Side-chain swaps in a minibinder against a MarR family regulator

The target is a MarR family transcriptional regulator from Burkholderiales.

Target sequence: MTTQPEKNSAYLKFLNLVKALREMPTFPVMDATEERLLHHLESAWMAGKQVTVLEAMQLDAETSPATVHRRLKTLRKKGLITLTVDESDNRVKYVSATALATEYFAQLNNALIAATKGT

Starting binder sequence: DIAKLERRIARLERRIKRVKSPMKRLMLETLLFLYEQFLKHLKAPGGLSPKQKRAFKKILRALRRKIRRRARRDAAAGGAADEDEDEDEDEDDD

Co-folded model of the target and the binder:
């Protein structure tokens, strides 16, 4: 019946699946700034970099450092990141992902895979 | 419980293959995705808490009701309703 390729529907399907994910009890609740910051952090972590708090405050050019600092605190409170002090310099703190953050990105990846399978 | 969910997934996959409406297909594919996420988390080490299971089931029930309402509207516009809606109404498990 409908046999045509549905490339535009894959993107709409992905958007729908992410919307559904946000309702799930296993999906972290974040505001837009928190989510954008977490995505910037993930990009840096995938590049193999340790990210300091000071570096994280500069990752999103569209968000003030003070706002980023507040969102690092709320992300930590929500269990999405941890802060660890540098072993040799107590003034340096690193931002690391938690298992909850890892699962958040896995859920998004699963939605992308599902949207592109072309059922 | 897991076996029941796997059977629902298989039935839903077959239904998706025969659906004609792009909007209905999108809704069914969303339901399938949520079933698969529920199954994944049920099988994961640690599983799901009873509260999380109830929340998943609530979301799934709400989406199934939305799909049934759309199917009833479509059937009313096309005359006598098809009988496929009767297969999805037994959902008394917790």
């Amino acid at each position: 019946m409908t046999t045509q390729p549905e490339k535009n529907s894959a993107y709409l399907k992905f958007l729908n699946l992410v919307k559904a994910l946000r309702e799930m009890p296993t999906f972290p609740v974040m505001d837009a700034t928190e989510e954008r910051l977490l995505h910037h952090l993930e990009s840096a972590w995938m590049a193999g970099k340790q990210v300091t708090v000071l570096e994280a405050m500069q990752l999103d050019a569209e968000t003030s450092p003070a706002t980023v600092h507040r969102r690092l605190k709320t992300l930590r409170k929500k269990g999405l990141i941890t802060l660890t002090v540098d072993e040799s310099d107590n003034r340096v703190k690193y931002v690391s992902a938690t298992a909850l953050a890892t699962e958040y990105f896995a859920q998004l990846n699963n939605a992308l895979i599902a949207a592109t399978k072309g059922t | 419980d897991i076996a029941k969910l796997e059977r629902r997934i298989a039935r839903l996959e077959r239904r998706i293959k025969r659906v004609k409406s792009p909007m209905k297909r999108l809704m069914l594919e969303t339901l399938l995705f949520l079933y698969e996420q529920f199954l994944k988390h049920l099988k994961a080490p640690g599983g799901l808490s009873p509260k999380q299971k109830r929340a998943f089931k609530k979301i799934l029930r709400a989406l199934r009701r939305k799909i049934r309402r759309r199917a009833r509207r479509d059937a009313a516009a096309g005359g006598a309703a098809d009988e496929d809606e009767d297969e999805d109404e037994d959902e008394d498990d917790d």

All structures here are computer models, and every effect on binding is predicted from them rather than measured.

Trial 1, Q37->L: predicted binding deteriorates sharply versus the baseline, which is the starting design. Q37, on the binder's second helix, only grazes the target's L21 and N110, yet with leucine there the model cannot place the binder with confidence. Such light contact does not explain so large a loss. One possibility is that the site needs a polar group, which leucine lacks.

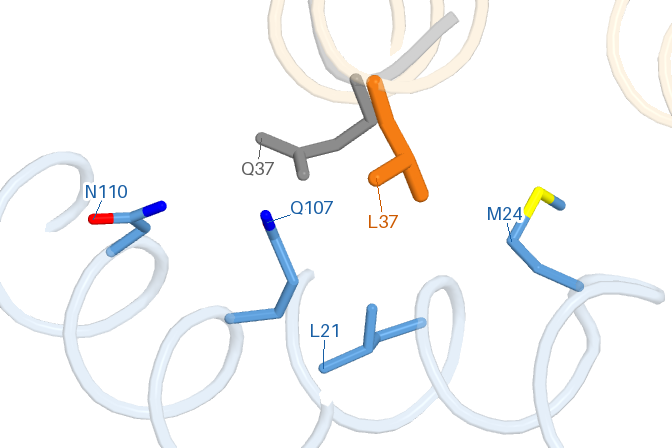
Q37->L beside the target's L21, M24, Q107 and N110, with the old side chain in gray, the new one in orange and target residues in blue. Dashes in these pictures mark polar contacts in a single prediction; a bond that most other predictions lack is treated as absent in the text.

Trial 2 tests F33->M, and with it the binder is expected to fall far short of the baseline. F33, also on helix 2, rests against the target's L17, L21, N110, A111 and A114, bridging two helical stretches. The methionine variant has no reliable docking position. Methionine is hydrophobic too, but a thin, flexible chain is probably a poor substitute for a broad, rigid ring on this patch.

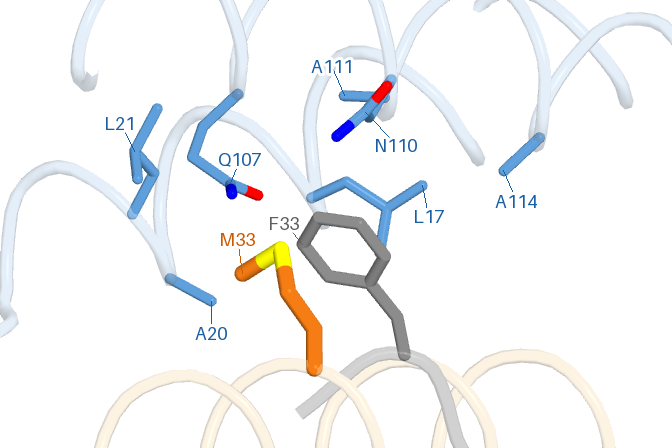
F33->M among the target's L17, L21, N110, A111 and A114.

Trial 3 checks Q52->L, which looks like a downgrade in predicted binding. On the binder's third helix, leucine lies against the target's P25 just as glutamine does. The differences appear elsewhere: binder L26 picks up the target's L12, while binder F33 loses L21, N110 and A114. The cost may come from that poorer seating of F33, though the local contact does not show why it happens.

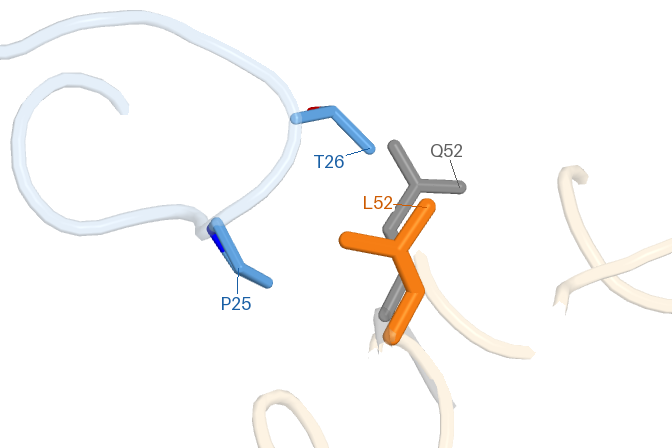
Q52->L next to the target's P25 and T26.

Trial 4, Q37->M: computed binding drops far below the baseline. The glutamine's faint contact with the target's L21 and N110 gives way to a complex with no dependable arrangement. Methionine is close to glutamine in length and flexibility, so together with the leucine result this points to the missing amide as the likely problem.

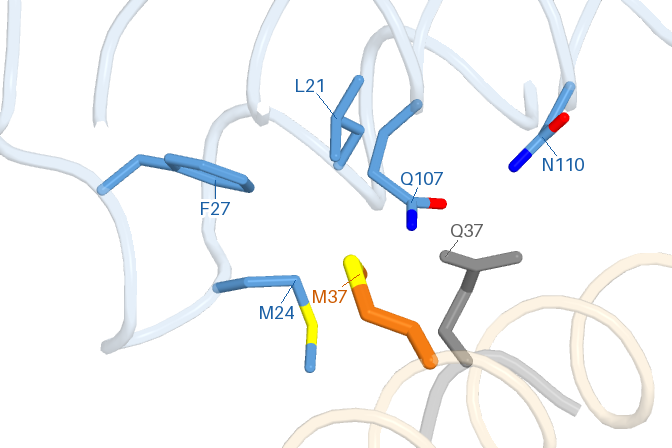
Q37->M with the target's L21, M24, Q107 and N110.

Trial 5 introduces T30->L, and as long as it is included the binder is predicted to underperform the baseline badly. T30 sits on helix 2, about a turn from F33, and leans on the target's L17. With leucine the docking becomes uncertain. A larger hydrophobic group might seem a natural partner for L17, but it may not fit here, and it also removes threonine's hydroxyl. This swap cannot separate the two effects.

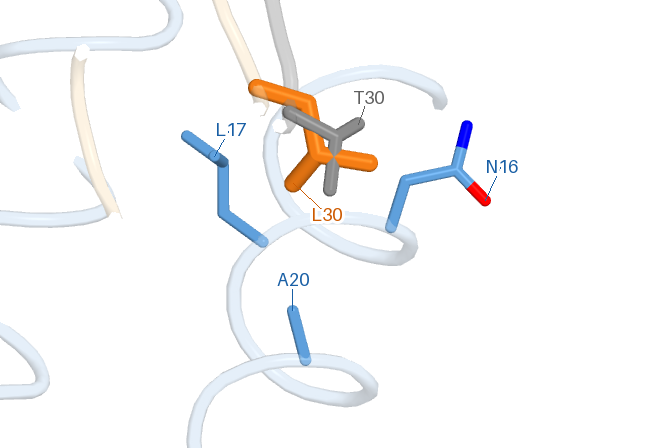
T30->L facing the target's N16, L17 and A20.

Trial 6 checks L34->Y, and the prediction is a major downgrade. L34, on helix 2, nestles against the target's A20 and M24. Tyrosine keeps that packing and adds hydrogen bonds to the backbone of A20 and to E23. Its neighbors change, however: binder T30 loses the target's L17, and binder F33 picks up M24 while losing N110 and A114. The larger ring seems to push helix 2 out of its close fit, at a price the new hydrogen bonds do not cover.

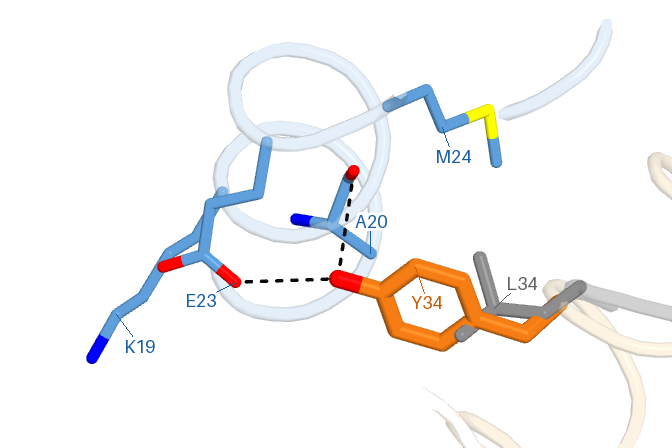
L34->Y beside the target's A20, E23 and M24.

Trial 7, F33->L: modelled binding weakens greatly relative to the baseline. No trustworthy complex emerges once the ring spanning the target's L17, L21, N110, A111 and A114 is gone. Leucine is more compact than methionine and fares similarly, which suggests that hydrophobic character is not enough without phenylalanine's reach and flat face.

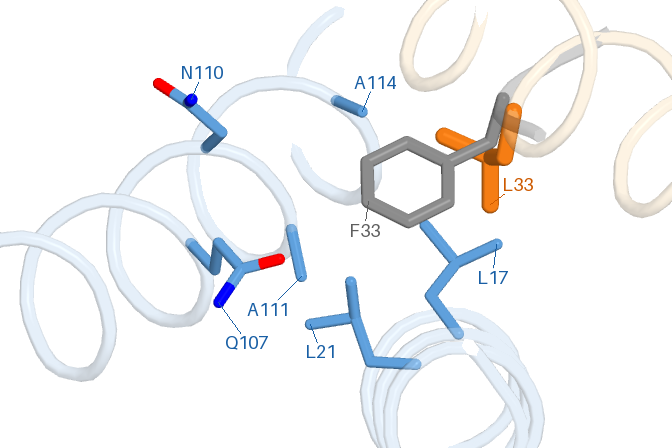
F33->L, with the variant laid onto the earlier design's pose, near the target's L17, L21, N110, A111 and A114.

Trial 8 carries L26->V, with which the binder is expected to track the baseline closely. L26, near the beginning of helix 2, lies against the target's K13. The shorter valine gives that up and merely brushes N16. The leucine's packing therefore appears to contribute little. With no clear gain, the baseline keeps L26.

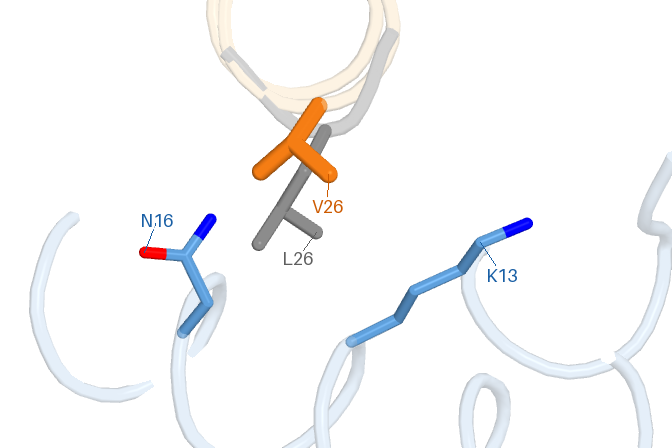
L26->V near the target's K13 and N16.

Trial 9 checks F56->I, which comes out as an upgrade in predicted binding. F56, on helix 3, covers the target's loop residues M24, P25 and T26. Isoleucine holds on to M24 and P25 but lets go of T26, and over on helix 2, binder Q37 gains a hydrogen bond to the target's N110. A smaller hydrophobic side chain against the loop may let the binder settle closer, bringing that amide within range. F56->I is carried forward into the new baseline.

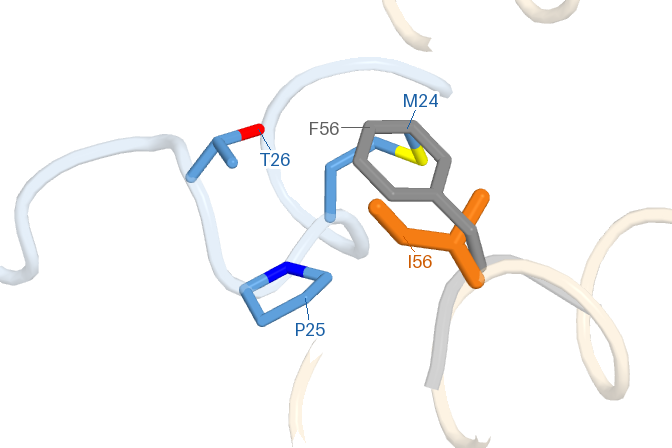
F56->I against the target's M24, P25 and T26.

Trial 10, P22->M: predicted binding holds steady versus the baseline. Position 22 lies at the start of the binder's helix 2, and neither proline nor methionine makes lasting contact with the target. A longer hydrophobic chain presumably has nothing to grip from here. The baseline keeps P22.

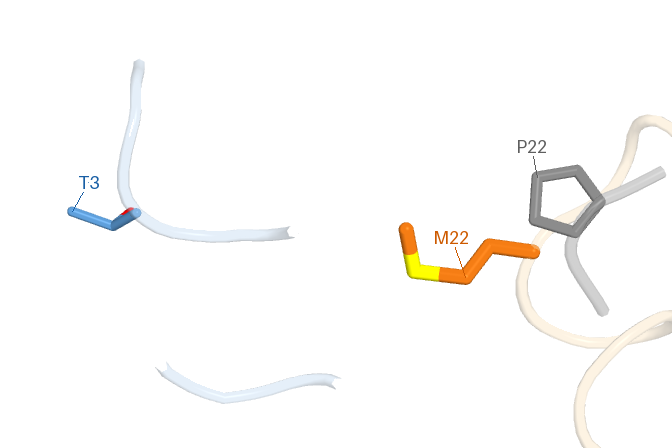
P22->M with the target's T3.

Trial 11 tests F33->I, and the binder is predicted to trail the baseline by a wide margin. Isoleucine retains the target's L17 and A111 but misses L21, N110 and A114. Binder L34 picks up L21, while the baseline's hydrogen bonds from binder T30 to the target's N16 and from binder Q37 to the target's N110 both disappear. A short, branched side chain covers only part of the patch, and the full ring seems to help hold its polar neighbors in position as well.

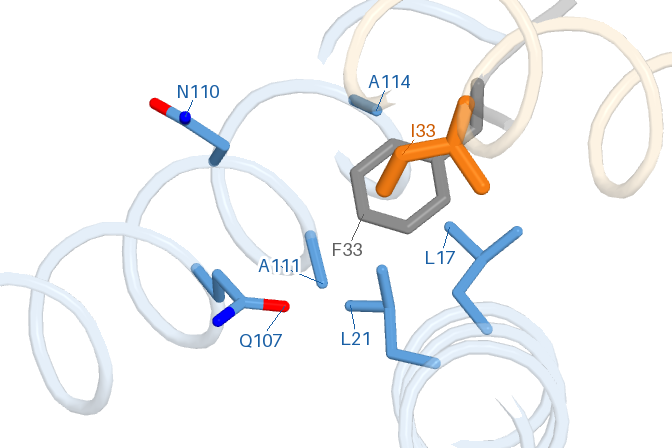
F33->I among the target's L17, L21, N110, A111 and A114.

Trial 12 checks E29->Y, and the calculation shows a severe downgrade in binding. E29, on helix 2, lies along the target's K13 and forms a salt bridge with it. The tyrosine variant cannot be docked with any certainty. A ring can rest against a lysine chain, but neutral tyrosine cannot replace the pairing of opposite charges, which probably helps locate this end of the helix.

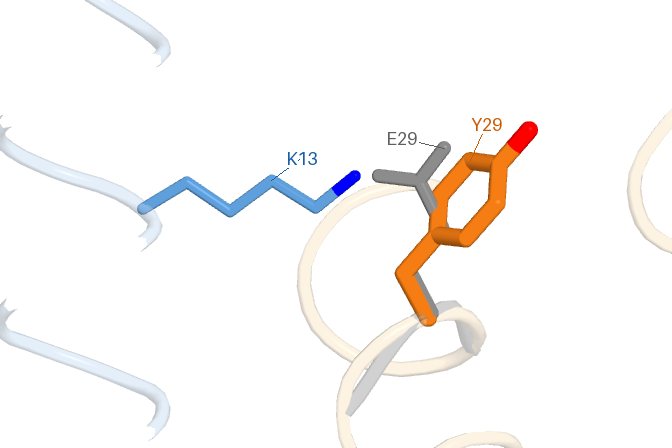
E29->Y, with the variant laid onto the earlier design's pose, beside the target's K13.

Trial 13, L34->F: computed binding falls steeply from the baseline. Where leucine fits against the target's A20 and M24, phenylalanine leaves the binder without a well-defined placement. Since tyrosine also does badly here, the common cause is more likely the bulk and rigidity of the ring than tyrosine's hydroxyl.

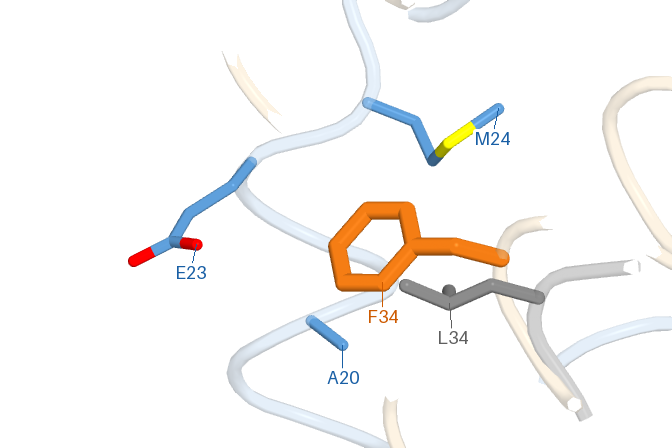
L34->F near the target's A20, E23 and M24.

Trial 14 repeats F33->M, now with I56 present, and the binder is expected to do far worse than the baseline. Once again, removing the ring from the patch around the target's L17, L21 and A114 leaves no credible complex. The swap on helix 3 evidently does not ease the dependence on F33.

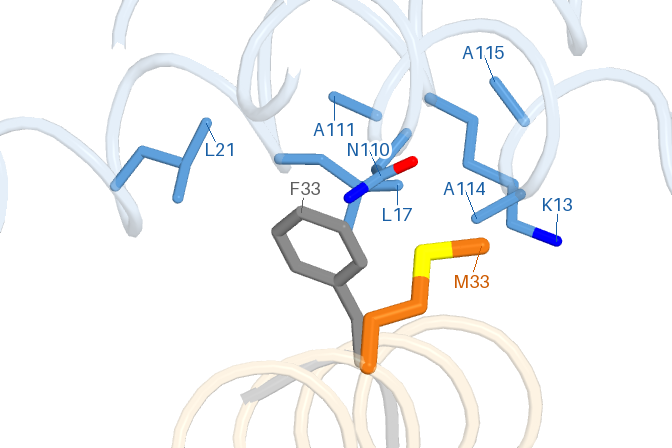
F33->M, with the variant laid onto the earlier design's pose, among the target's L17, L21, N110, A111 and A114.

Trial 15 checks Q52->Y, which looks like a wash for predicted binding. Tyrosine meets the target's P25 as glutamine does, while binder A55 loses its own contact with that proline. Aromatic rings often sit well against proline, but here one contact may simply be displacing another. All the residues tried at position 52 reach P25, so that contact does not explain why tyrosine is tolerated and leucine is not. Q52 stays.

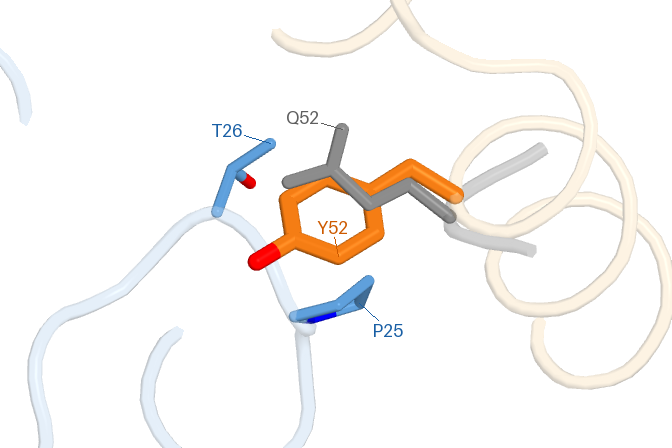
Q52->Y next to the target's P25 and T26.

Trial 16, E29->W: modelled binding deteriorates greatly versus the baseline. The salt bridge to the target's K13 is gone, the tryptophan only skims L17 and A114, and the binder moves to a different position on the target. As with tyrosine, a large neutral ring appears to give up a useful charge pair without finding a snug site in return.

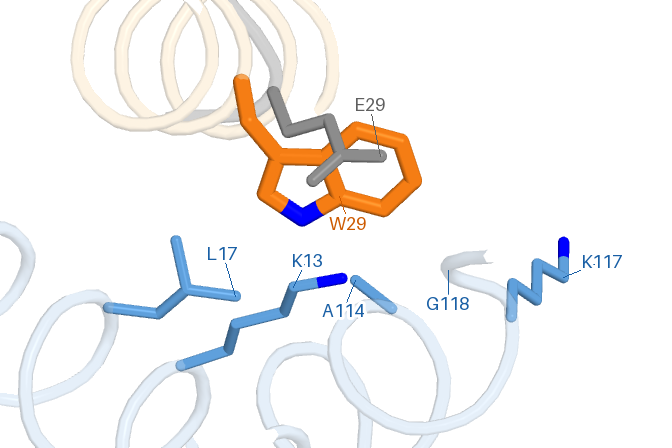
E29->W with the target's K13, L17 and A114.

Trial 17 brings Q37->M into the baseline containing I56, and the binder is predicted to underperform it heavily. Methionine trades the hydrogen bond to the target's N110 for packing against L21, M24 and Q107. Meanwhile binder F33 loses the target's A114, and binder H41 loses its hydrogen bond to the target's E103. The added packing apparently cannot make up for the lost polar links, in line with the earlier nonpolar swaps at this position.

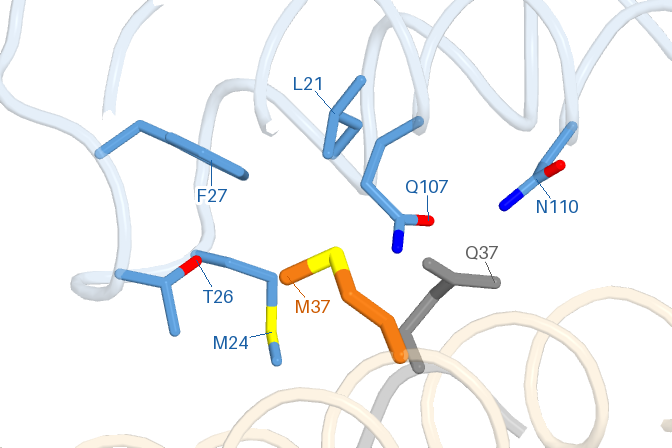
Q37->M among the target's L21, M24, Q107 and N110.

Trial 18 checks Q37->N, and the prediction is an upgrade in binding. Asparagine keeps the amide on a chain shorter by one carbon, and its hydrogen bond goes to the target's Q107 in place of N110, about a turn away on the same helix. Leucine and methionine cannot offer such a bond. The shorter amide may fit the gap better or give up less freedom on binding, although the contacts alone do not show why one partner is preferable. Q37->N joins F56->I in the baseline.

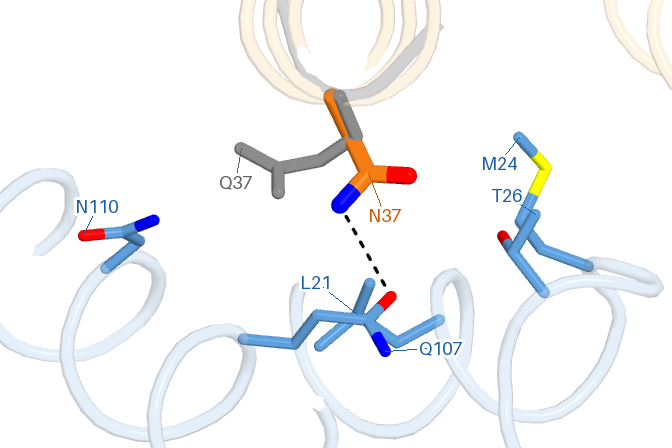
Q37->N beside the target's L21, Q107 and N110.

Trial 19, E29->Y with both I56 and N37 present: predicted binding is far weaker than the baseline's. Tyrosine rests on the target's G118, near the end of the chain, and the salt bridge to K13 is lost. That packing seems a poor exchange for the charge pair. Each swap tried at position 29 adds bulk while removing charge, so either change could contribute. E29 stays.

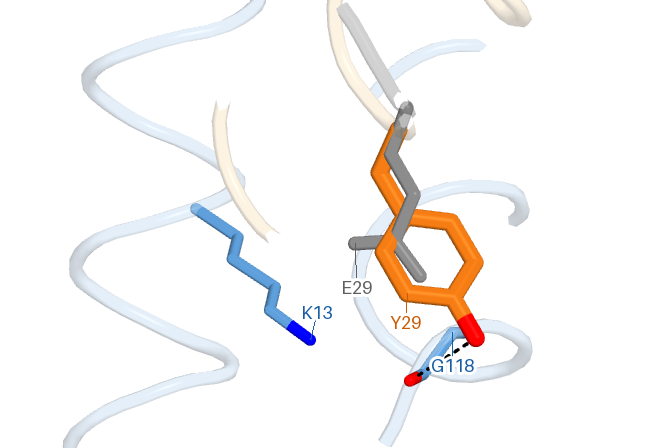
E29->Y with the target's K13 and G118.

The best design overall is the starting binder with F56->I + Q37->N. It is predicted to bind better than the start, and its interface is modelled with confidence.

Final binder sequence: DIAKLERRIARLERRIKRVKSPMKRLMLETLLFLYENFLKHLKAPGGLSPKQKRAIKKILRALRRKIRRRARRDAAAGGAADEDEDEDEDEDDD

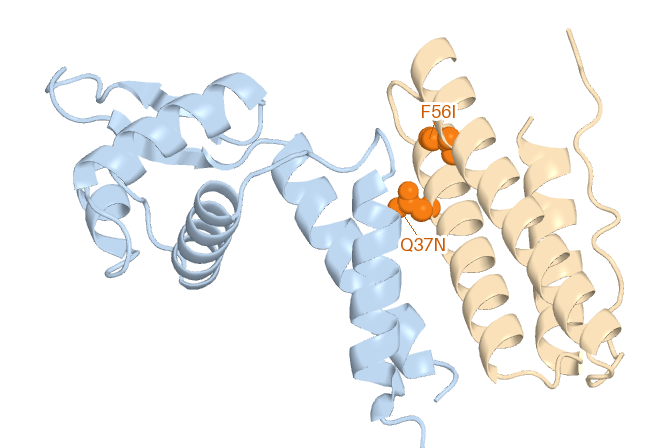
The whole final complex, with the target in pale blue, the binder in pale orange and the side chains that differ from the start as orange spheres.

Against this target, the predictions favor a binder whose second helix carries most of the interface. At its center they favor phenylalanine at position 33, spanning the target's L17, L21, N110, A111 and A114. Methionine, leucine and isoleucine are all poor replacements. Next to it, position 34 suits leucine against the target's A20 and M24, and aromatic rings are best avoided there.

Around that core, the predictions favor polar side chains with matching partners: glutamate at 29 for the target's K13, threonine at 30 to bond with N16 while resting on L17, and an amide at 37, preferably asparagine reaching Q107. Binder H41 bonds to the target's E103 and lies against T26 and Q107, though no trial swaps it. Aromatics at 29, leucine at 30, and leucine or methionine at 37 all carry large predicted penalties.

On helix 3, the models prefer isoleucine to phenylalanine at 56, against the target's M24 and P25, with the untested I59 also touching M24. The swaps at binder positions 22 and 26 make little difference, and position 52 accepts tyrosine but does worse with leucine. Overall, the predictions favor a close fit that preserves the seating of F33 and the polar links around it, and they disfavor extra bulk or hydrophobic contact gained at their expense.